Substitutions in a minibinder against Skp

The target was the outer membrane chaperone Skp.

Target sequence: MTTIHRVLAATTLLASLCACSTAPQSSIGLIDTNRISSNWPKFQNYENQLSADAQAIDRSTKSPREKDAAHAALQRRFQEAQAELSNDVSTAAKQVAADKHLTYIFTRQYVGYGGVDITADVEKILQIQEKPSPTP

Starting binder: QPERLQIVPLIPAKDVSQKQLAKAAYAFYAKNGKPEYRKILEEFKKDLEEAEKLEGEEAEKEYEKAAEEFKKKLMKALQ

Folding the sequences together gives this model.
């Protein structure tokens, strides 16, 4: 009884997982985060500052132990910047999702096809000016 | 080479549970995702199967944990 119930429950759960997996393509928004980061001065300023600080640590005459401590502190600053930038995008994307009746917002770069691209709508909310694209 | 800042949206609209978010992400990437992320997707599937064995708040935490781990692996794959 118990063993048969576990097999049946596992089969039902797998079938439920598959059945719940067909979300409509029109309910999913996609964000091209490379497009956002390439045009977003706030993102670029954080990236430049953190990169410059990493290079300064590596070029310093500090001991290996001191360099390790400096890199650990820099890693925390990196995570904080990434969380702030991700939160800015999340807040804007939720506004677009409400306007366009989207249920979920995912990253475009991992996707081969499908979904609704909302990158431009998010950039408008964040007041990001797109540079002329080198890709025609 | 220095680690790069990244943004990886995995965002629910309002009133979507962690279970709904995680299942929708898996379903979408399983159907529409690029093949180079297949291993990350299979690991996510296994995590969801374990979360499905749970109920209530415990299940919600496990779905949230699975989605966060999936997001972390995707971020590393783009490094």
């Amino acid at each position: 009884m118990t063993t048969i119930h576990r097999v049946l429950a596992a089969t039902t759960l797998l079938a439920s997982l598959c059945a719940c997996s067909t979300a409509p393509q029109s309910s999913i928004g996609l964000i091209d985060t490379n497009r956002i980061s390439s045009n977003w001065p706030k993102f670029q300023n954080y990236e430049n500052q953190l990169s410059a600080d990493a290079q300064a640590i590596d070029r310093s005459t500090k001991s290996p132990r001191e360099k390790d401590a400096a890199h650990a502190a820099l890693q925390r600053r990196f995570q904080e910047a990434q969380a702030e930038l991700s939160n800015d995008v999340s807040t804007a994307a939720k506004q677009v999702a409400a306007d366009k009746h989207l249920t979920y917002i995912f990253t475009r770069q991992y996707v081969g096809y499908g979904g609704v691209d909302i990158t431009a709508d998010v950039e408008k909310i964040l007041q990001i000016q797109e540079k002329p694209s080198p890709t025609p | 080479q220095p680690e790069r800042l990244q943004i990886v949206p995995l965002i629910p609209a309002k009133d979507v549970s962690q279970k709904q978010l995680a299942k929708a992400a898996y379903a979408f990437y399983a159907k529409n995702g690029k093949p180079e992320y297949r291993k990350i997707l299979e690991e996510f599937k296994k995590d969801l199967e374990e979360a499905e064995k749970l109920e209530g708040e415990e299940a919600e935490k496990e779905y949230e944990k699975a989605a966060e781990e999936f997001k972390k692996k995707l971020m590393k794959a783009l490094q």

Every structure and binding outcome described here came from computation, and none was measured.

Variant 1. I11V shortened the binder's loop residue Ile11, which lay against target Ser90, Lys94 and Ile105. With I11V, the predicted hold on the target probably loosened, and the starting design remained the incumbent. Valine kept the backbone hydrogen bond to Ile105 but lost the packing, suggesting insufficient reach.

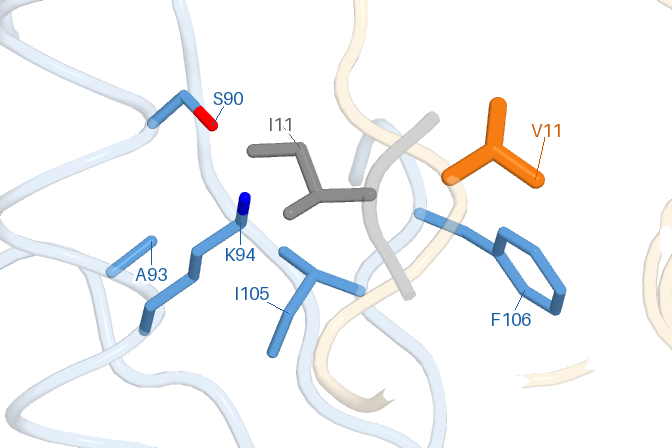
I11V beside target Ser90, Lys94 and Ile105, with the old side chain gray, the new one orange and target residues blue. Throughout, dashed lines are the polar contacts of just the one model drawn; the text follows the consensus of the predictions, so the two can differ.

Variant 2. E3F and Y29F changed loop Glu3, which contacted target Gln75 and Phe78, and helix 1 Tyr29, which touched target Phe106, Tyr110 and Val111. Computed binding was far weaker, and both were dropped. Phe3 spread over target Phe43, Tyr46, Glu47 and Leu50, apparently displacing binder Leu5. Phe29 lost Val111 and, lacking a hydroxyl, a hydrogen bond to the target's Thr107 backbone. Either change could have been responsible.

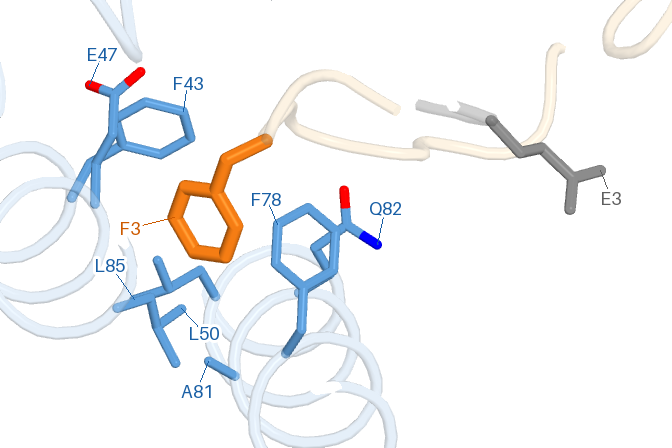
E3F near target Phe43, Leu50 and Phe78, with the old binder overlaid on the new pose.

Variant 3. L5A trimmed a loop leucine nestled among target Phe43, Tyr46, Glu47, Leu50, Phe78 and Gln82. Incorporating it was predicted to reduce affinity, so leucine stayed. Alanine no longer reached Tyr46, Glu47 or Leu50, presumably leaving this largely hydrophobic patch underfilled.

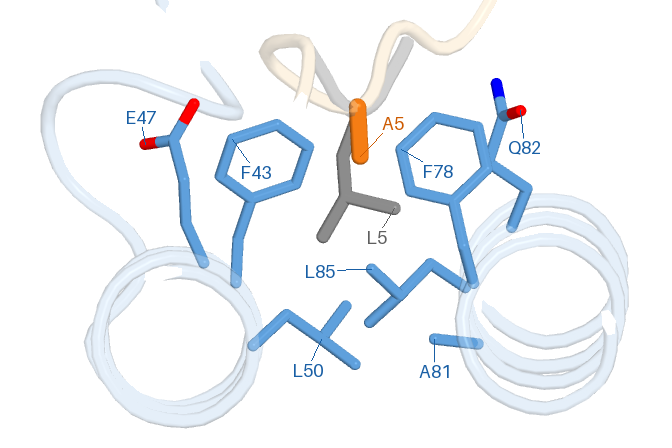
L5A among target Phe43, Glu47, Leu50 and Phe78.

Variant 4. I11V was paired with K34R, at a loop lysine contacting target Gln109, Tyr110 and Val111. The pair undermined the modelled interaction and was discarded. Arg34 added a hydrogen bond to the Val111 backbone, while Val11 lost target Ser90. The valine was already suspect, and arginine's own effect remained unresolved.

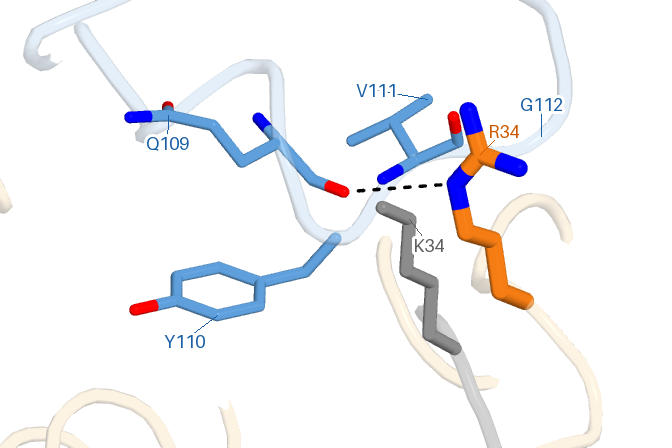
K34R beside target Gln109, Tyr110 and Val111.

Variant 5. N32A and E52I replaced helix 1 Asn32, which hydrogen-bonded to target Gln25 and Gly112 and touched Tyr113, and helix 2 Glu52, which had no steady target partner. With both, the predicted hold loosened greatly, and the incumbent stood. No reliable bound arrangement emerged. Losing the asparagine amide may have mattered, but E52I could also have disturbed the fold.

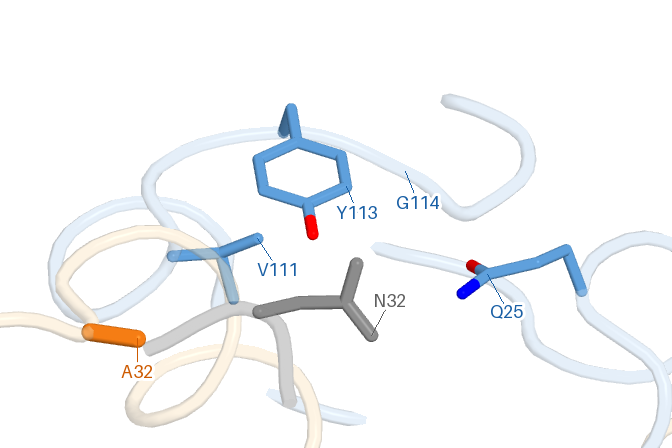
N32A superimposed on the earlier pose, near target Gln25 and Tyr113.

Variant 6. Q6E and L74I altered loop Gln6, whose backbone hydrogen-bonded to target Gln82, and helix 3 Leu74, which met target Tyr110 through packing and a backbone hydrogen bond. Weaker binding was computed, and neither was kept. Glu6 retained its bond, whereas Ile74 retained only the packing. The added charge or the beta-branched side chain in a helix might have been the cause.

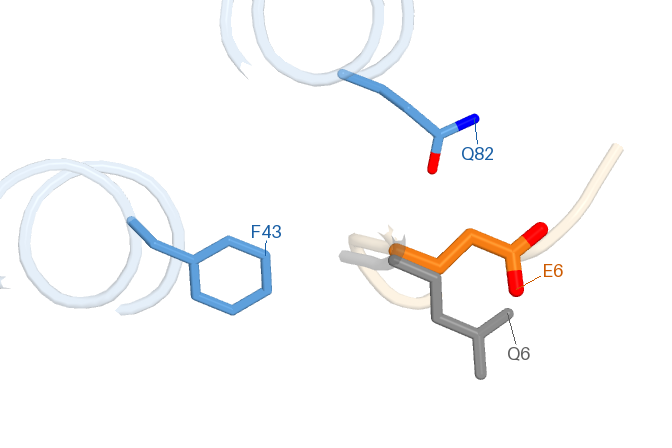
Q6E near target Phe43 and Gln82.

Variant 7. R4Y and I11H changed loop Arg4, which only grazed target Glu47, Phe78 and Gln82, and Ile11, seated against target Ser90, Lys94 and Ile105. Incorporating them was predicted to reduce affinity sharply, and they were rejected. The binder could not be placed with confidence. Polar histidine plausibly suited the isoleucine site poorly, although its effect was not isolated.

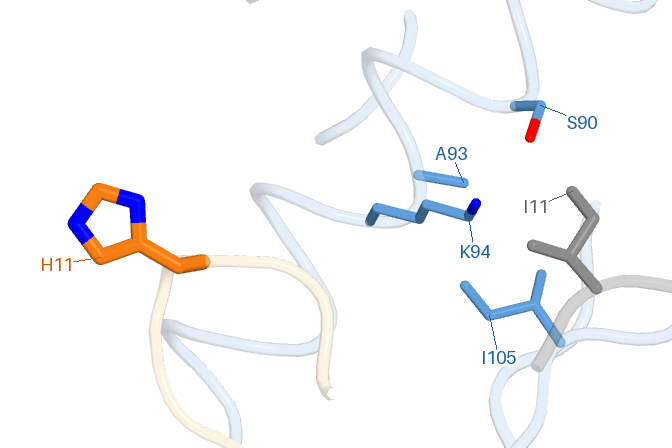
I11H superimposed on the earlier pose, near target Ser90, Lys94 and Ile105.

Variant 8. L10I and L78Q replaced loop Leu10, resting on target Phe106, and helix 3 Leu78, resting on target Tyr110. Owing to the pair, the modelled interaction was reinforced, and this variant became the incumbent. Ile10 kept its contact, and Gln78 both touched and hydrogen-bonded to Tyr110. Binder Ile7 and Val8 gained contacts with target Ser86 and Thr107, respectively. The new polar bond or a better-seated loop could have explained the gain.

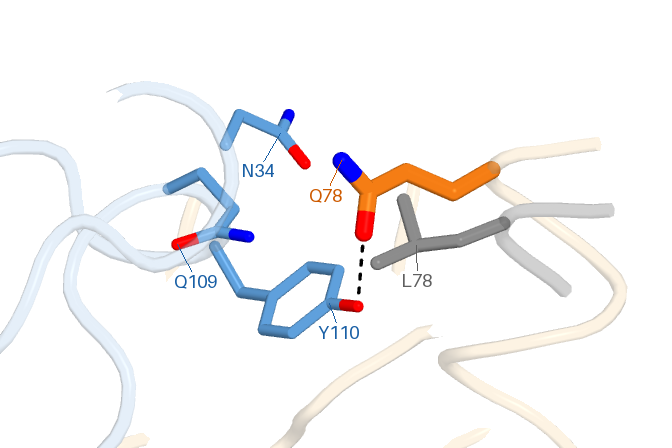
L78Q beside target Asn34, Gln109 and Tyr110.

Variant 9. I7P replaced a loop isoleucine that touched target Thr33, Phe43, Leu85, Ser86 and Val89, its backbone hydrogen-bonding to Thr33. With proline, the predicted hold loosened drastically, so isoleucine stayed. Only packing against Thr33 survived at this position. Proline lacks a backbone NH and has little reach, which likely cost both the bond and the hydrophobic contacts.

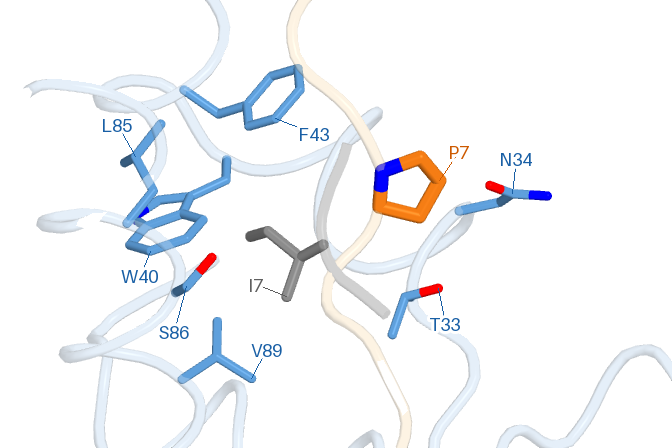
I7P among target Thr33, Phe43, Leu85 and Val89.

Variant 10. A67L enlarged a helix 3 alanine that had no lasting target contact. Computed binding was essentially unaltered, and the incumbent stood. Leu67 also stayed off the target, and small contact shifts elsewhere apparently made little net difference.

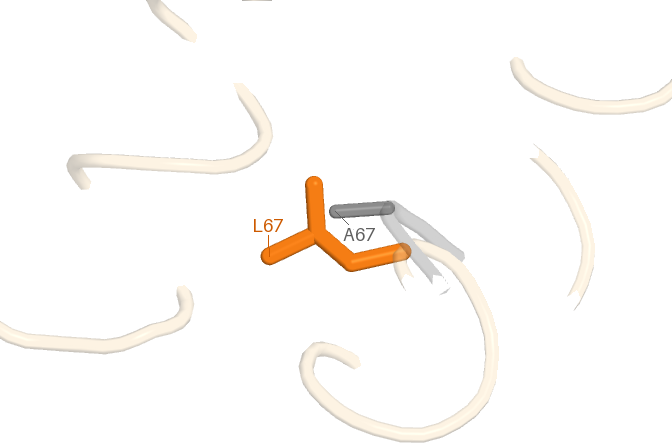
A67L, with no target residue near enough to draw.

Variant 11. A67V placed valine at the same noncontacting site. Incorporating it was predicted to boost affinity, and it joined L10I and L78Q in the incumbent. Val67 made no steady target contact, so the interface did not explain the gain. Valine may have fitted the binder's own structure better than either alanine or leucine.

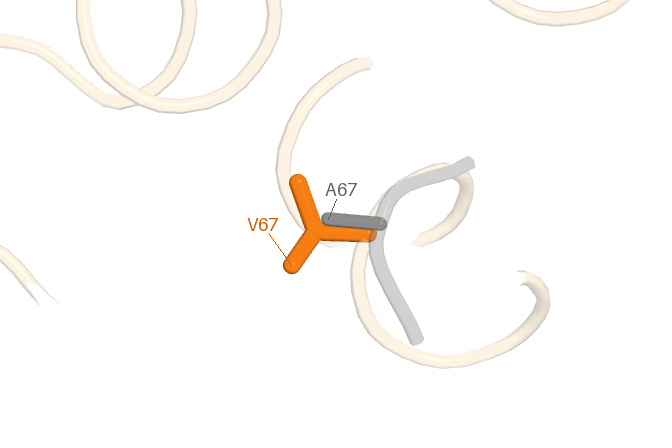
A67V, with no target residue within drawing range.

Variant 12. L74F substituted an aromatic ring for the helix 3 leucine touching target Tyr110. The modelled interaction was largely undisturbed, and leucine was retained. Phe74 touched the same tyrosine, suggesting that extra bulk offered little there.

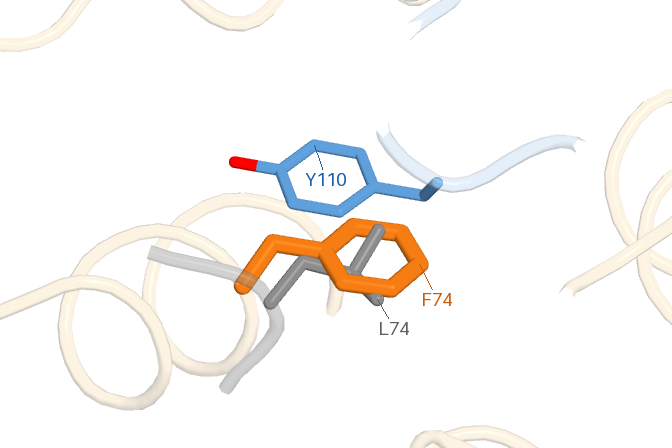
L74F beside target Tyr110.

Variant 13. V8A shrank a loop valine lying against target Thr107 and Tyr110. With V8A, the predicted hold loosened, so valine stayed. Ala8 gained a backbone hydrogen bond to target Ser86 but lost both packing partners, and binder Pro9 and Asn32 lost contacts with target Ile31 and Gln25, respectively. Valine probably helped seat the loop.

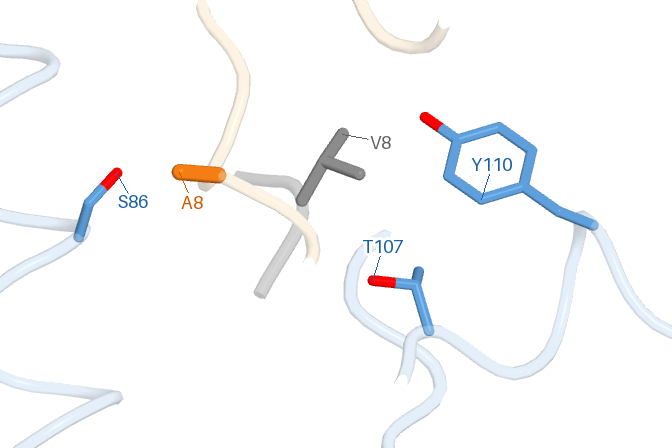
V8A near target Ser86, Thr107 and Tyr110.

Variant 14. F28N replaced the helix 1 phenylalanine surrounded by target Gln25, Ile28, Leu30, Phe106, Val111, Gly114 and Gly115. Far weaker binding was computed, and the substitution was dropped. Asn28 reached only Phe106, and binder Ile7 also lost contacts. A small polar amide presumably could not fill this mostly nonpolar pocket.

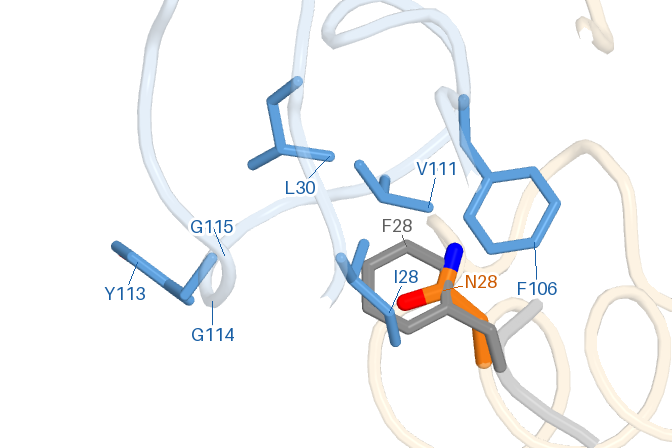
F28N among target Ile28, Leu30, Phe106 and Val111.

Variant 15. I10T and A24P changed loop Ile10, against target Phe106, and helix 1 Ala24, against target Tyr104. Incorporating both was predicted to cut affinity severely, and the incumbent stood. No dependable complex was obtained. Threonine may have weakened a hydrophobic contact, or proline may have disrupted the helix.

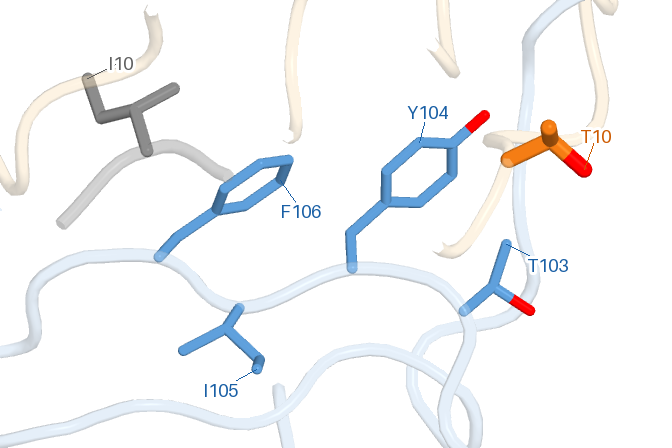
I10T superimposed on the earlier pose, near target Tyr104 and Phe106.

Variant 16. P2Q and Y37F altered two loop residues: Pro2, without a steady target partner, and Tyr37, which touched target Tyr110. The pair left the modelled interaction about the same and was not adopted. Gln2 stayed free and Phe37 still met Tyr110, suggesting that the binder's hydroxyl there was dispensable.

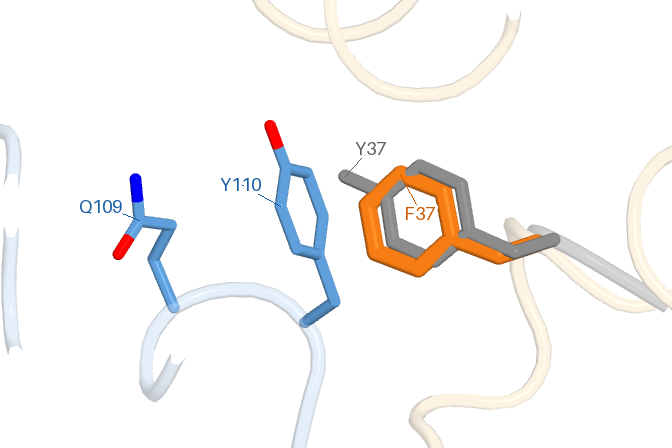
Y37F beside target Gln109 and Tyr110.

The best design was variant 11, carrying L10I, L78Q and A67V. It was predicted to bind far better than the starting design, through a confidently modelled interface.

Final binder: QPERLQIVPIIPAKDVSQKQLAKAAYAFYAKNGKPEYRKILEEFKKDLEEAEKLEGEEAEKEYEKAVEEFKKKLMKAQQ

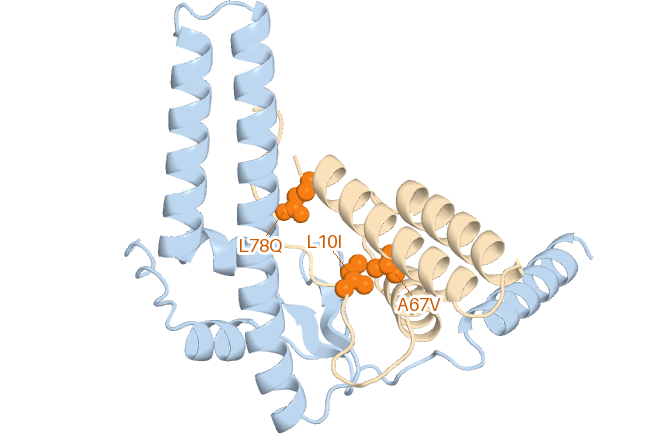
The final complex, with the target pale blue, the binder pale orange and the L10I, A67V and L78Q side chains as orange spheres.

Overall, the predictions favored an extended hydrophobic binder loop: Leu5 reaching target Tyr46 and Leu50, Ile7 against target Phe43 and Val89, and Val8 against target Tyr110. Binder Pro9, Ile11 and Ala13 paired their backbones with the target's Thr103–Thr107 stretch, and isoleucine was probably preferable to valine at position 11. In helix 1, they favored a large aromatic at position 28, in the pocket beside target Phe106.

The best model also had hydrogen-bonding side chains at binder positions 29, 32, 34 and 78, around the target's Tyr110 loop, though none was tested alone. Binder position 74 accepted leucine or phenylalanine, and valine was preferred at 67, away from the target. The predictions argued against shrinking the loop's hydrophobic residues, putting proline at position 7, or making position 28 small and polar.